# Changing a Nanobody Against a Peptidylprolyl Isomerase

Our target was a peptidylprolyl isomerase from Myxococcota: MGAKHLLVMYAGSRRAPPHVTRSRDEARALAEQALKRAQQGARFEDLVAQYSDEPGAAGRGGDLGRFPKGAMVREFEQALENVAVGALSGVVETPFGFHVIVRTH

Our starting binder was this nanobody, numbered sequentially along the chain: EVQLVESGGGLVQPGGSLRLSCAASGFTVSNWFMSWVRQAPGKGLEWVSYILGDGGNTNYADSVKGRFTISRDNSKNTLYLQMNSLRAEDTASYYCARIYFLGDLFAVWGQGTLVTVSS

Folding the sequences together gives this model.
Amino acid sequence: MGAKHLLVMYAGSRRAPPHVTRSRDEARALAEQALKRAQQGARFEDLVAQYSDEPGAAGRGGDLGRFPKGAMVREFEQALENVAVGALSGVVETPFGFHVIVRTH
Amino acid sequence: EVQLVESGGGLVQPGGSLRLSCAASGFTVSNWFMSWVRQAPGKGLEWVSYILGDGGNTNYADSVKGRFTISRDNSKNTLYLQMNSLRAEDTASYYCARIYFLGDLFAVWGQGTLVTVSS
Repeated sequence: MGAKHLLVMYAGSRRAPPHVTRSRDEARALAEQALKRAQQGARFEDLVAQYSDEPGAAGRGGDLGRFPKGAMVREFEQALENVAVGALSGVVETPFGFHVIVRTH
Repeated sequence: EVQLVESGGGLVQPGGSLRLSCAASGFTVSNWFMSWVRQAPGKGLEWVSYILGDGGNTNYADSVKGRFTISRDNSKNTLYLQMNSLRAEDTASYYCARIYFLGDLFAVWGQGTLVTVSS
């Protein structure tokens, strides 16, 4: 599998940095906003720079590379299995927060 | 080929210092979730420290906090662990690793470097 993504975290989500203080509901709303902008033609790499809380993501354009089954949490991999190569996911929740995913492989 | 090669281990007295190096090839360390882990003789793996992104977001296990510093040199594509005030319980093989942020698997790790703290 291979993917790019952006991740909107919330206070208390897994591996959230201390500066992330938004609520779970606020995080979902931001991810929904990012998804709508992606669907309207915004460059995904620009959305990663604006929305993603994953450290280092902007420098990779959200790229996760290729990864074996079991490398990512179940919720992420299950959502990705239902996304065609080159397509966007909907908003996907995992223990880390809310994702918008582009399947690359 | 993606590789990590650790160096800088050795024998040191309690209270001493060492700096471990981890040379990366095949990828840019500053773009990834990087970690130091250790394995003491007869024990399981213990997470030591990680560094995330360009923002200098670092974290440490309570057992090393205040004594160890993780850093990187982007010009050399190299990760470091500065270990000060070493104790006998710091004796271990030390590994650097690239890990999947959204999971618990190590994507890449090296062969390790041995640190022995003994009087």

Every structure and outcome you will meet here was computed rather than measured, so take them as plausible but untested predictions.

## Trial 1: Leu105→Gly

The variant Leu105→Gly came out level with the starting design in predicted affinity. Leu105, in the binder's CDR3 loop, had rested against the target's Ala71, whereas glycine made no lasting contact. That small hydrophobic contact was apparently worth little. The starting design remained our best so far, which we will call the incumbent.

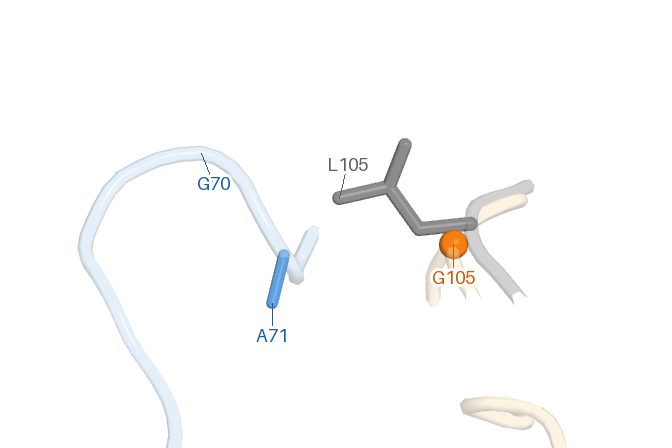
Leu105→Gly beside target Gly70 and Ala71, with the old side chain in gray, the new residue in orange and the target's residues in blue. Throughout, dashed lines are the polar contacts of just the one model drawn; the text counts only contacts that most of the models share.

## Trial 2: Gly53→Val + Gly103→Ile + Asp104→Glu + Leu105→Asp

In this binder, Gly53→Val + Gly103→Ile + Asp104→Glu + Leu105→Asp reduced predicted binding. Gly53 in CDR2 had grazed target Pro55 and Gly56. In CDR3, Gly103 had held target Arg15 by a backbone hydrogen bond, and Asp104 had held it by a salt bridge. Branched side chains may have crowded the glycine sites, but the variant could not be placed reliably on the target, so that is a guess. The incumbent stayed.

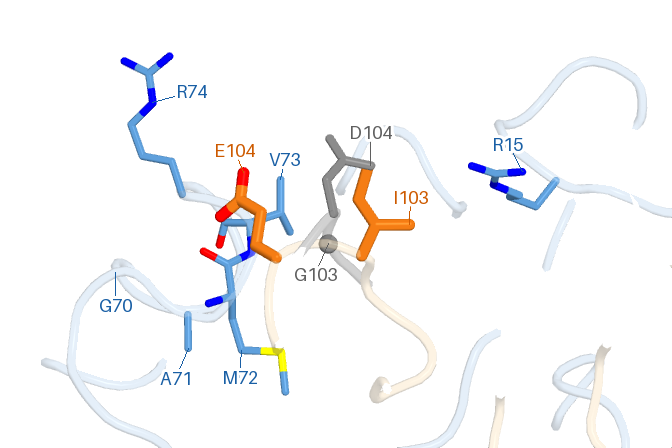
Gly103→Ile and Asp104→Glu, with target Arg15 and the stretch from Gly70 to Arg74.

## Trial 3: Tyr100→Val + Leu102→Pro

Tyr100→Val + Leu102→Pro weakened modelled binding to the target and was dropped. Consider what these CDR3 residues had been doing. Tyr100 lay against target Phe67, Ala71 and Met72. Leu102 nestled among target His5, Met72, Phe76, Phe96 and His99, and hydrogen-bonded to Val73, backbone to backbone.

No dependable complex emerged for the variant. Valine has less reach than tyrosine, and proline lacks a backbone NH, so either change could have hurt.

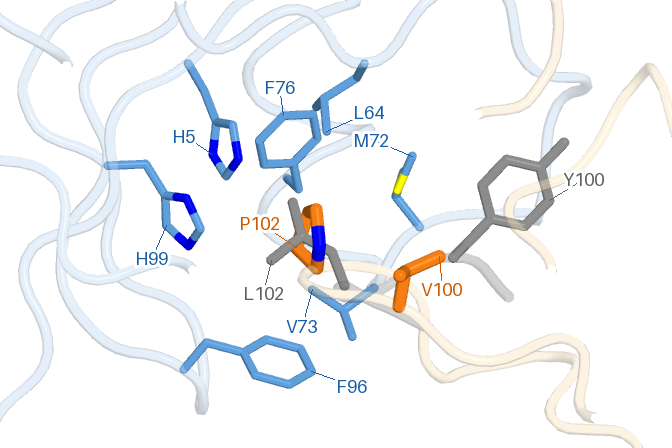
Tyr100→Val and Leu102→Pro, with target residues including His5, Met72, Val73 and Phe96.

## Trial 4: Asn57→Leu + Leu105→Lys

As a result of Asn57→Leu + Leu105→Lys, predicted affinity was gained, and we had a new incumbent. In CDR2, Asn57 had brushed target Pro17 and Pro55, while leucine found no steady partner. In CDR3, position 105 moved its contact from target Ala71 to Gly70. Lysine can lay its long carbon chain on a surface and leave its charge in water, which may have suited this spot. Still, these modest shifts do not tell us which change mattered.

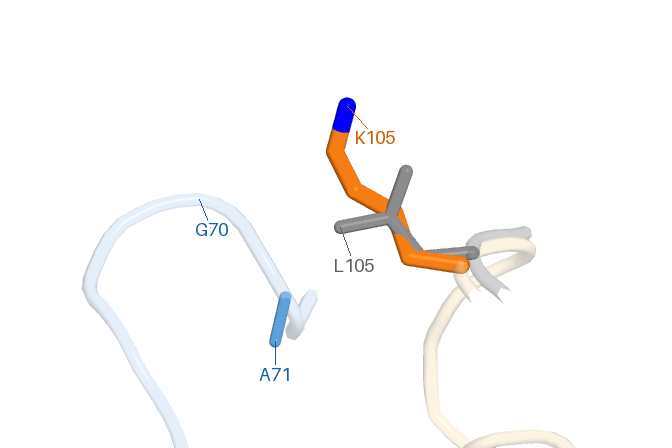
Leu105→Lys beside target Gly70 and Ala71.

## Trial 5: Phe33→Leu

The variant Phe33→Leu gave about the same computed affinity, so the incumbent kept phenylalanine. This CDR1 residue only skimmed target Arg15, before and after. An aromatic ring can interact favorably with arginine, but here it seemed to offer little that leucine could not.

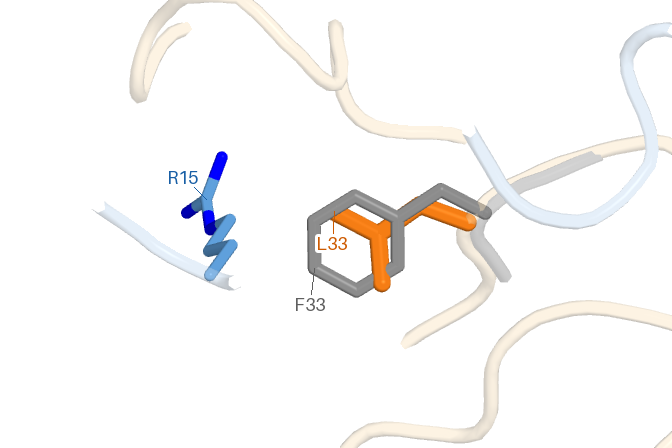
Phe33→Leu beside target Arg15.

## Trial 6: Asn31→Arg + Phe33→Tyr + Gly103→Ser + Phe106→Tyr

In this binder, Asn31→Arg + Phe33→Tyr + Gly103→Ser + Phe106→Tyr lowered predicted binding, and the incumbent stood. Yet look at what appeared. Tyr33 hydrogen-bonded to target Glu54, Arg60 and the Pro55 backbone. Ser103 kept the bond to target Arg15, added one to the Ala71 backbone and touched Met72. Position 106 stayed out of contact.

On the other side, Asn31 in CDR1 had hydrogen-bonded to target Gly59 and Arg60, whereas Arg31 scarcely reached Arg60, and the binder's Lys105 left target Gly70. New hydrogen bonds must pay for displacing water, and these perhaps could not offset the losses.

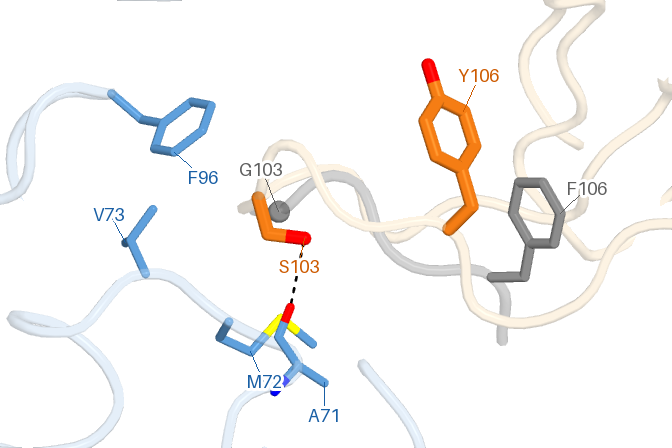
Gly103→Ser and Phe106→Tyr, with target Ala71, Met72, Val73 and Phe96.

## Trial 7: Leu102→His

Leu102→His greatly weakened predicted binding to the target and was discarded. Here we can blame a single change. Leucine had occupied the largely hydrophobic pocket around target Met72, Phe76 and Phe96, and with histidine the binder had no convincing placement. A flat, polar ring probably matched that pocket poorly in both shape and chemistry.

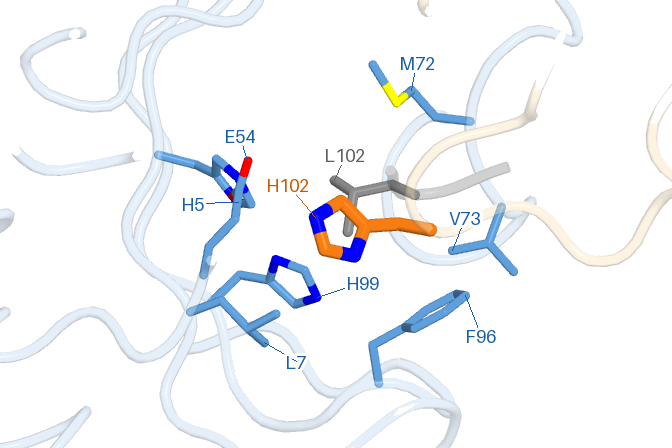
Leu102→His, with target residues including His5, Met72, Phe96 and His99.

## Trial 8: Phe33→Trp + Phe101→Ile + Gly103→Phe + Lys105→His

As a result of Phe33→Trp + Phe101→Ile + Gly103→Phe + Lys105→His, a great deal of computed affinity was lost. Phe101 in CDR3 had lain against target Met9, Arg15, Glu54 and Pro55, with its backbone bonded to Arg15. Removing that ring while adding bulk at positions 33 and 103 plausibly spoiled the fit around Arg15, though the new arrangement was too uncertain to inspect. Nothing was carried forward.

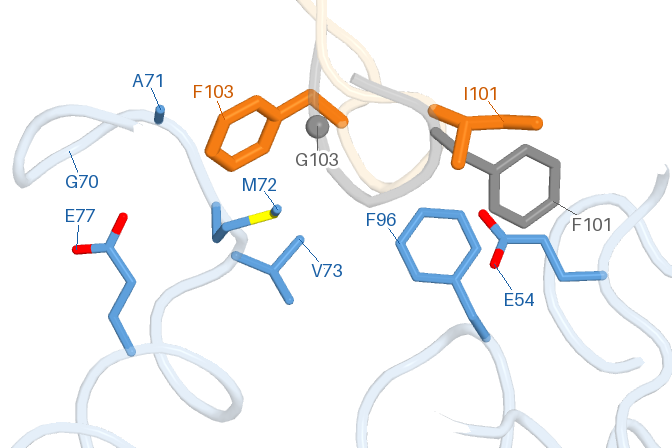
Phe101→Ile and Gly103→Phe, with target residues including Glu54, Ala71, Met72 and Phe96.

## Trial 9: Asn31→Tyr

The variant Asn31→Tyr brought a gain in predicted affinity and became the incumbent. Tyrosine gave up asparagine's hydrogen bond to the backbone of target Gly59. It still lay against Gly59 and Arg60, however, and its own backbone still bonded to Arg60. A broad ring may cover a glycine and an arginine well enough to outweigh a small polar contact.

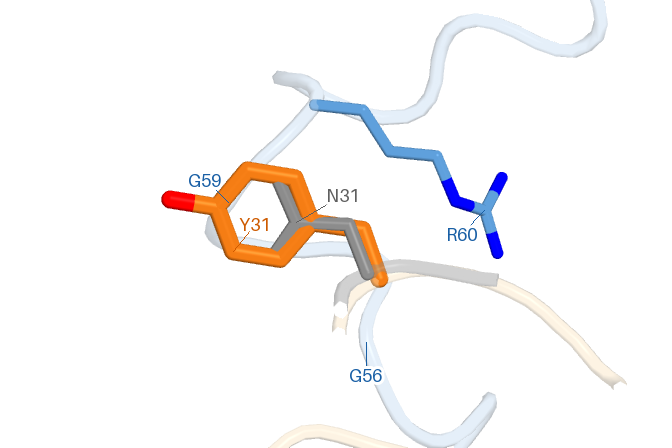
Asn31→Tyr beside target Gly56, Gly59 and Arg60.

## Trial 10: Ala107→Ser

In this binder, Ala107→Ser did not appreciably alter modelled binding. Neither residue at this CDR3 position kept in touch with the target, so the added hydroxyl presumably had nothing to offer there. The incumbent retained alanine.

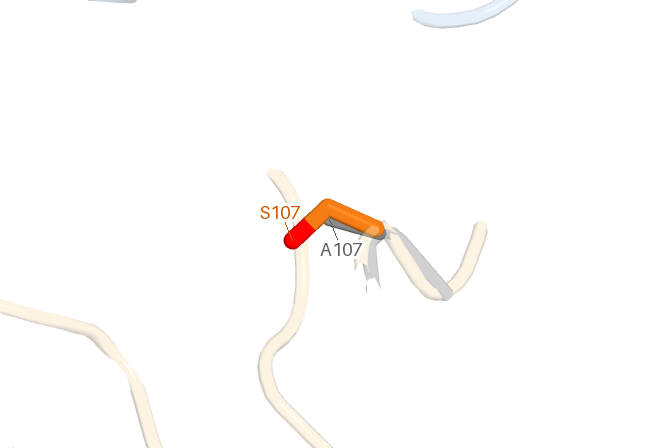
Ala107→Ser, with no target residue near enough to draw.

## Trial 11: Phe33→Ser + Leu52→Thr + Tyr100→Ala + Phe101→Val

Phe33→Ser + Leu52→Thr + Tyr100→Ala + Phe101→Val sharply weakened predicted binding, leaving the incumbent in place. Notice that every change shrank a contacting side chain. Phe33 had leaned on target Arg15, Leu52 on Pro55, Tyr100 on the Phe67 patch, and Phe101 on Met9 and its surroundings. No trustworthy complex remained, probably because so much nonpolar surface went at once.

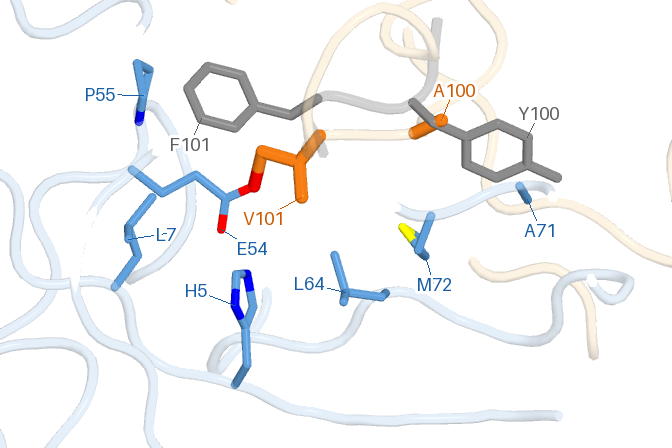
Tyr100→Ala and Phe101→Val, with target residues including Glu54, Pro55, Ala71 and Met72.

## Trial 12: Val29→Ile + Tyr31→Asp + Phe33→Tyr + Gly53→Ser

With Val29→Ile + Tyr31→Asp + Phe33→Tyr + Gly53→Ser, expected affinity toward the target fell steeply. Val29 had made no stable contact, but Tyr31 had covered target Gly59 and Arg60. You might imagine aspartate pairing with that arginine, yet no reliable binding geometry emerged. Losing the ring may have hurt, as may adding hydroxyls at positions 33 and 53, and we cannot separate these effects. The incumbent held.

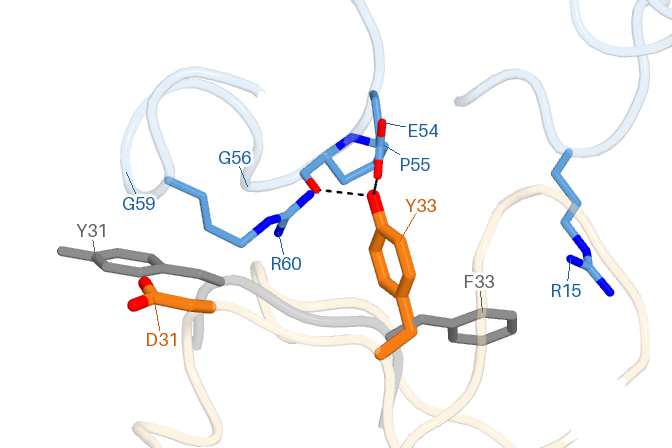
Tyr31→Asp and Phe33→Tyr, with target residues including Arg15, Glu54, Gly59 and Arg60.

## Trial 13: Ser30→Glu

The variant Ser30→Glu roughly matched the incumbent in predicted affinity and was not adopted. Neither serine nor glutamate at this CDR1 position engaged the target. The neighboring Tyr31 picked up a contact with target Gly56, without evident benefit.

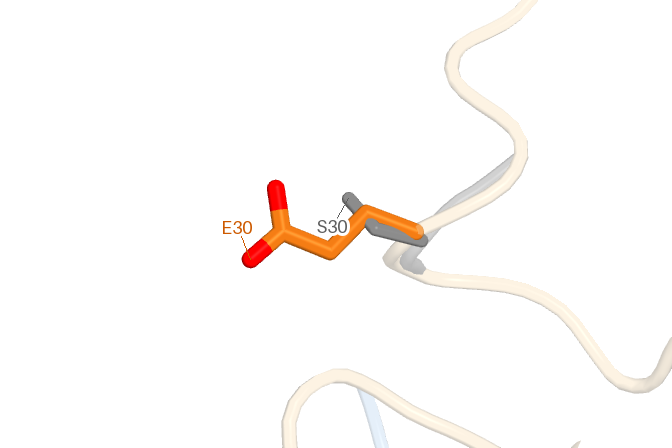
Ser30→Glu, with no target residue close enough to show.

## Trial 14: Tyr31→Arg + Phe33→Tyr

In this binder, Tyr31→Arg + Phe33→Tyr reduced computed binding. Arg31 kept the contact with target Gly59 and the backbone bond to Arg60, but no longer rested against Arg60. Tyr33 left target Arg15 to hydrogen-bond with Glu54 and the Pro55 backbone, and the binder's Lys105 reached target Ala71. As in trial 6, extra hydrogen bonds did not make a better design, and the incumbent stayed.

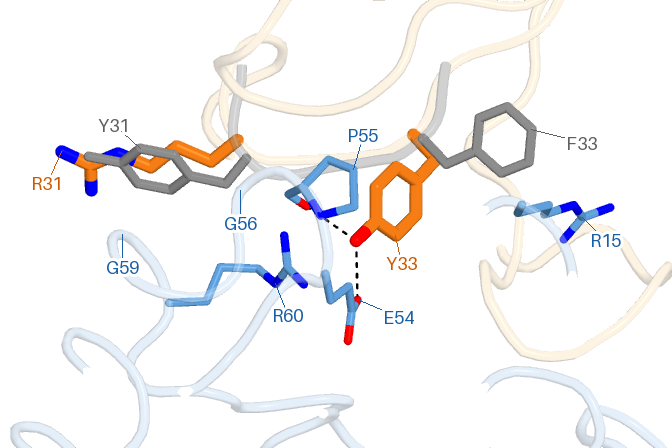
Tyr31→Arg and Phe33→Tyr, with target residues including Arg15, Glu54, Pro55 and Arg60.

## Trial 15: Leu52→Tyr + Leu102→Tyr

Leu52→Tyr + Leu102→Tyr severely weakened modelled binding to the target and was set aside. Leu52 had sat on target Pro55 and Leu102 in the hydrophobic pocket, and with both replaced the binder's position was unresolved. Recalling trial 7, we might suspect that the pocket again rejected a ring bearing a polar group, although Tyr52 could share the blame.

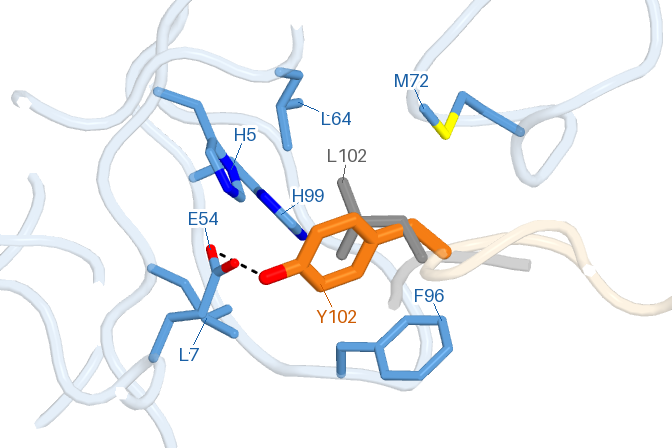
Leu102→Tyr, with target residues including His5, Met72, Phe96 and His99.

## Trial 16: Lys105→Asn

As a result of Lys105→Asn, predicted affinity was lost, so lysine stayed. Asparagine replaced lysine's packing against target Gly70 with a hydrogen bond to that residue's backbone. Lysine's reach or charge may have been worth more than the bond. Since leucine and glycine had performed alike here, bulk alone seems an unlikely explanation.

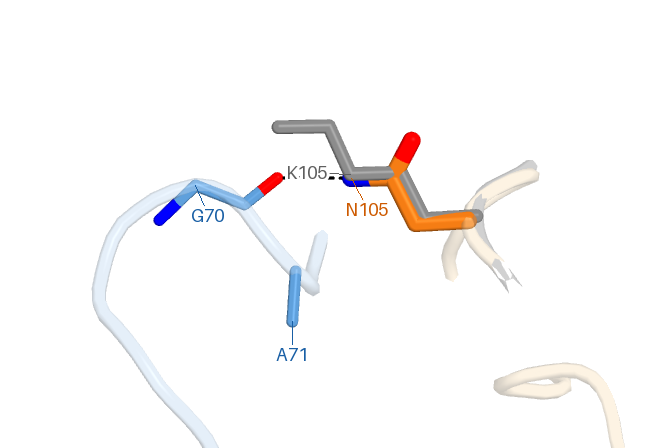
Lys105→Asn beside target Gly70 and Ala71.

## Trial 17: Tyr31→Arg

The variant Tyr31→Arg showed a loss of computed affinity. Arginine touched target Gly59 and Arg60 and kept the backbone bond, just as tyrosine had, so the contacts do not explain the result. Perhaps a flexible, positive side chain was a poorer neighbor for Arg60 than a neutral ring. The incumbent kept tyrosine.

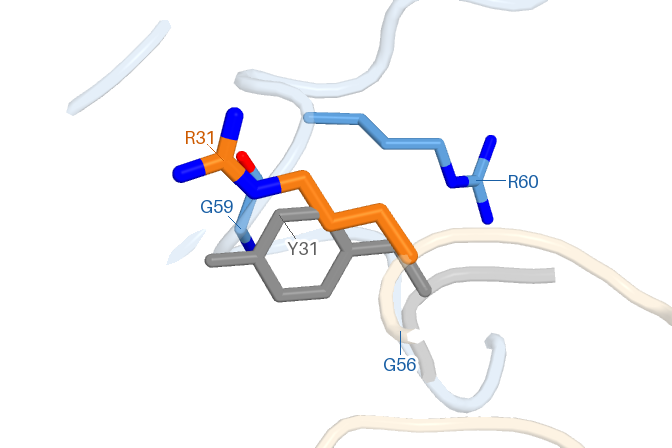
Tyr31→Arg beside target Gly56, Gly59 and Arg60.

## Trial 18: Ser30→Glu + Asp54→Arg + Thr58→Ala + Ile99→Lys

In this binder, Ser30→Glu + Asp54→Arg + Thr58→Ala + Ile99→Lys greatly boosted predicted binding, and all four changes entered the incumbent. In CDR2, Asp54 had hardly met target Gly56, whereas Arg54 hydrogen-bonded to it, backbone to backbone. The binder's Tyr31 also settled against Gly56. Positions 30 and 58 remained free of the target, while Lys99 in CDR3, replacing an uninvolved isoleucine, put a positive charge near target Arg15, normally a penalty.

So what helped? Ser30→Glu alone had produced the same Tyr31 contact without a gain. Position 54 is a reasonable suspect, perhaps through a better-seated loop, but it was never changed alone.

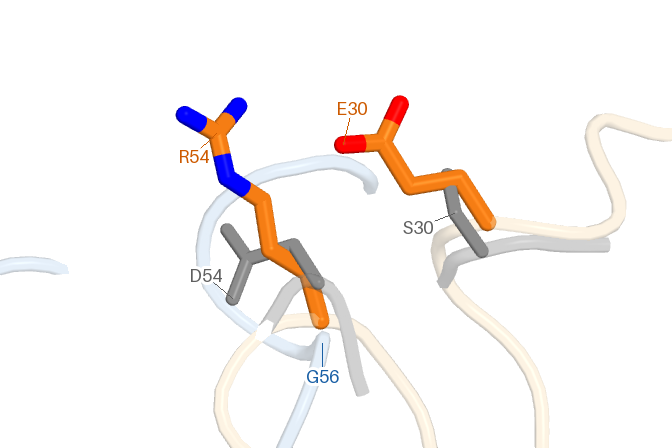
Asp54→Arg and Ser30→Glu, with target Gly56.

## Trial 19: Phe101→Pro

Phe101→Pro weakened expected binding to the target and was not kept. Proline preserved the backbone hydrogen bond to target Arg15 and touched Leu64, but gave up the packing against Met9, Arg15, Glu54 and Pro55. This suggests that the large ring itself contributed, although proline's rigid backbone may also have mattered.

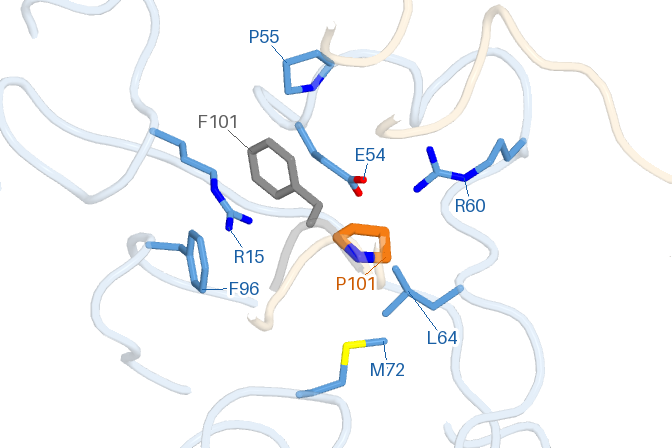
Phe101→Pro, with target residues including Arg15, Glu54, Pro55 and Leu64.

## What the predictions favored

The best design overall came from trial 18 and was predicted to bind far better than the start, in a confidently modelled complex. It carried Ser30→Glu + Asn31→Tyr + Asp54→Arg + Asn57→Leu + Thr58→Ala + Ile99→Lys + Leu105→Lys.

Here is its sequence: EVQLVESGGGLVQPGGSLRLSCAASGFTVEYWFMSWVRQAPGKGLEWVSYILGRGGLANYADSVKGRFTISRDNSKNTLYLQMNSLRAEDTASYYCARKYFLGDKFAVWGQGTLVTVSS

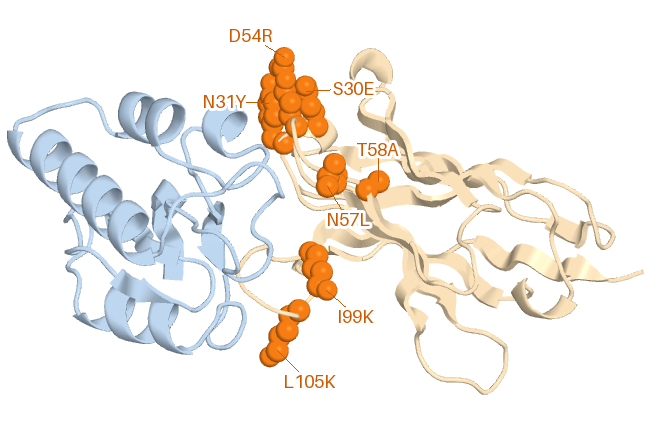
The whole final complex, with the target in pale blue, the binder in pale orange and the side chains that differ from the start as orange spheres.

So what should you take away? The predictions favored a nonpolar core in CDR3, with Leu102 in the pocket around target Met72, Phe76 and Phe96, and the ring of Phe101 against target Met9, Arg15, Glu54 and Pro55. Single changes supported both. Beside them, Tyr100 covered the target's Phe67 patch, Gly103 bonded to Arg15, and Asp104 paired with a target arginine, Arg15 at the start and Arg14 at the end. Those three were changed only in combinations, so the case for an aromatic, a tiny and an acidic residue there is less certain.

Around that core, the predictions favored tyrosine at position 31, over target Gly59 and Arg60, and lysine rather than asparagine at 105, beside target Gly70. They also favored a CDR2 lying close to the target, with Leu52 on Pro55, the Arg54 backbone on Gly56 and, in the final complex, Leu57 on Pro18, though none of these was tested alone.

Finally, the predictions argued against polar rings at 102, arginine at 31 and shrinking the CDR3 aromatics, and more tentatively against bulk at 103. For this target, they repeatedly favored keeping well-fitted packing over trading it for another hydrogen bond.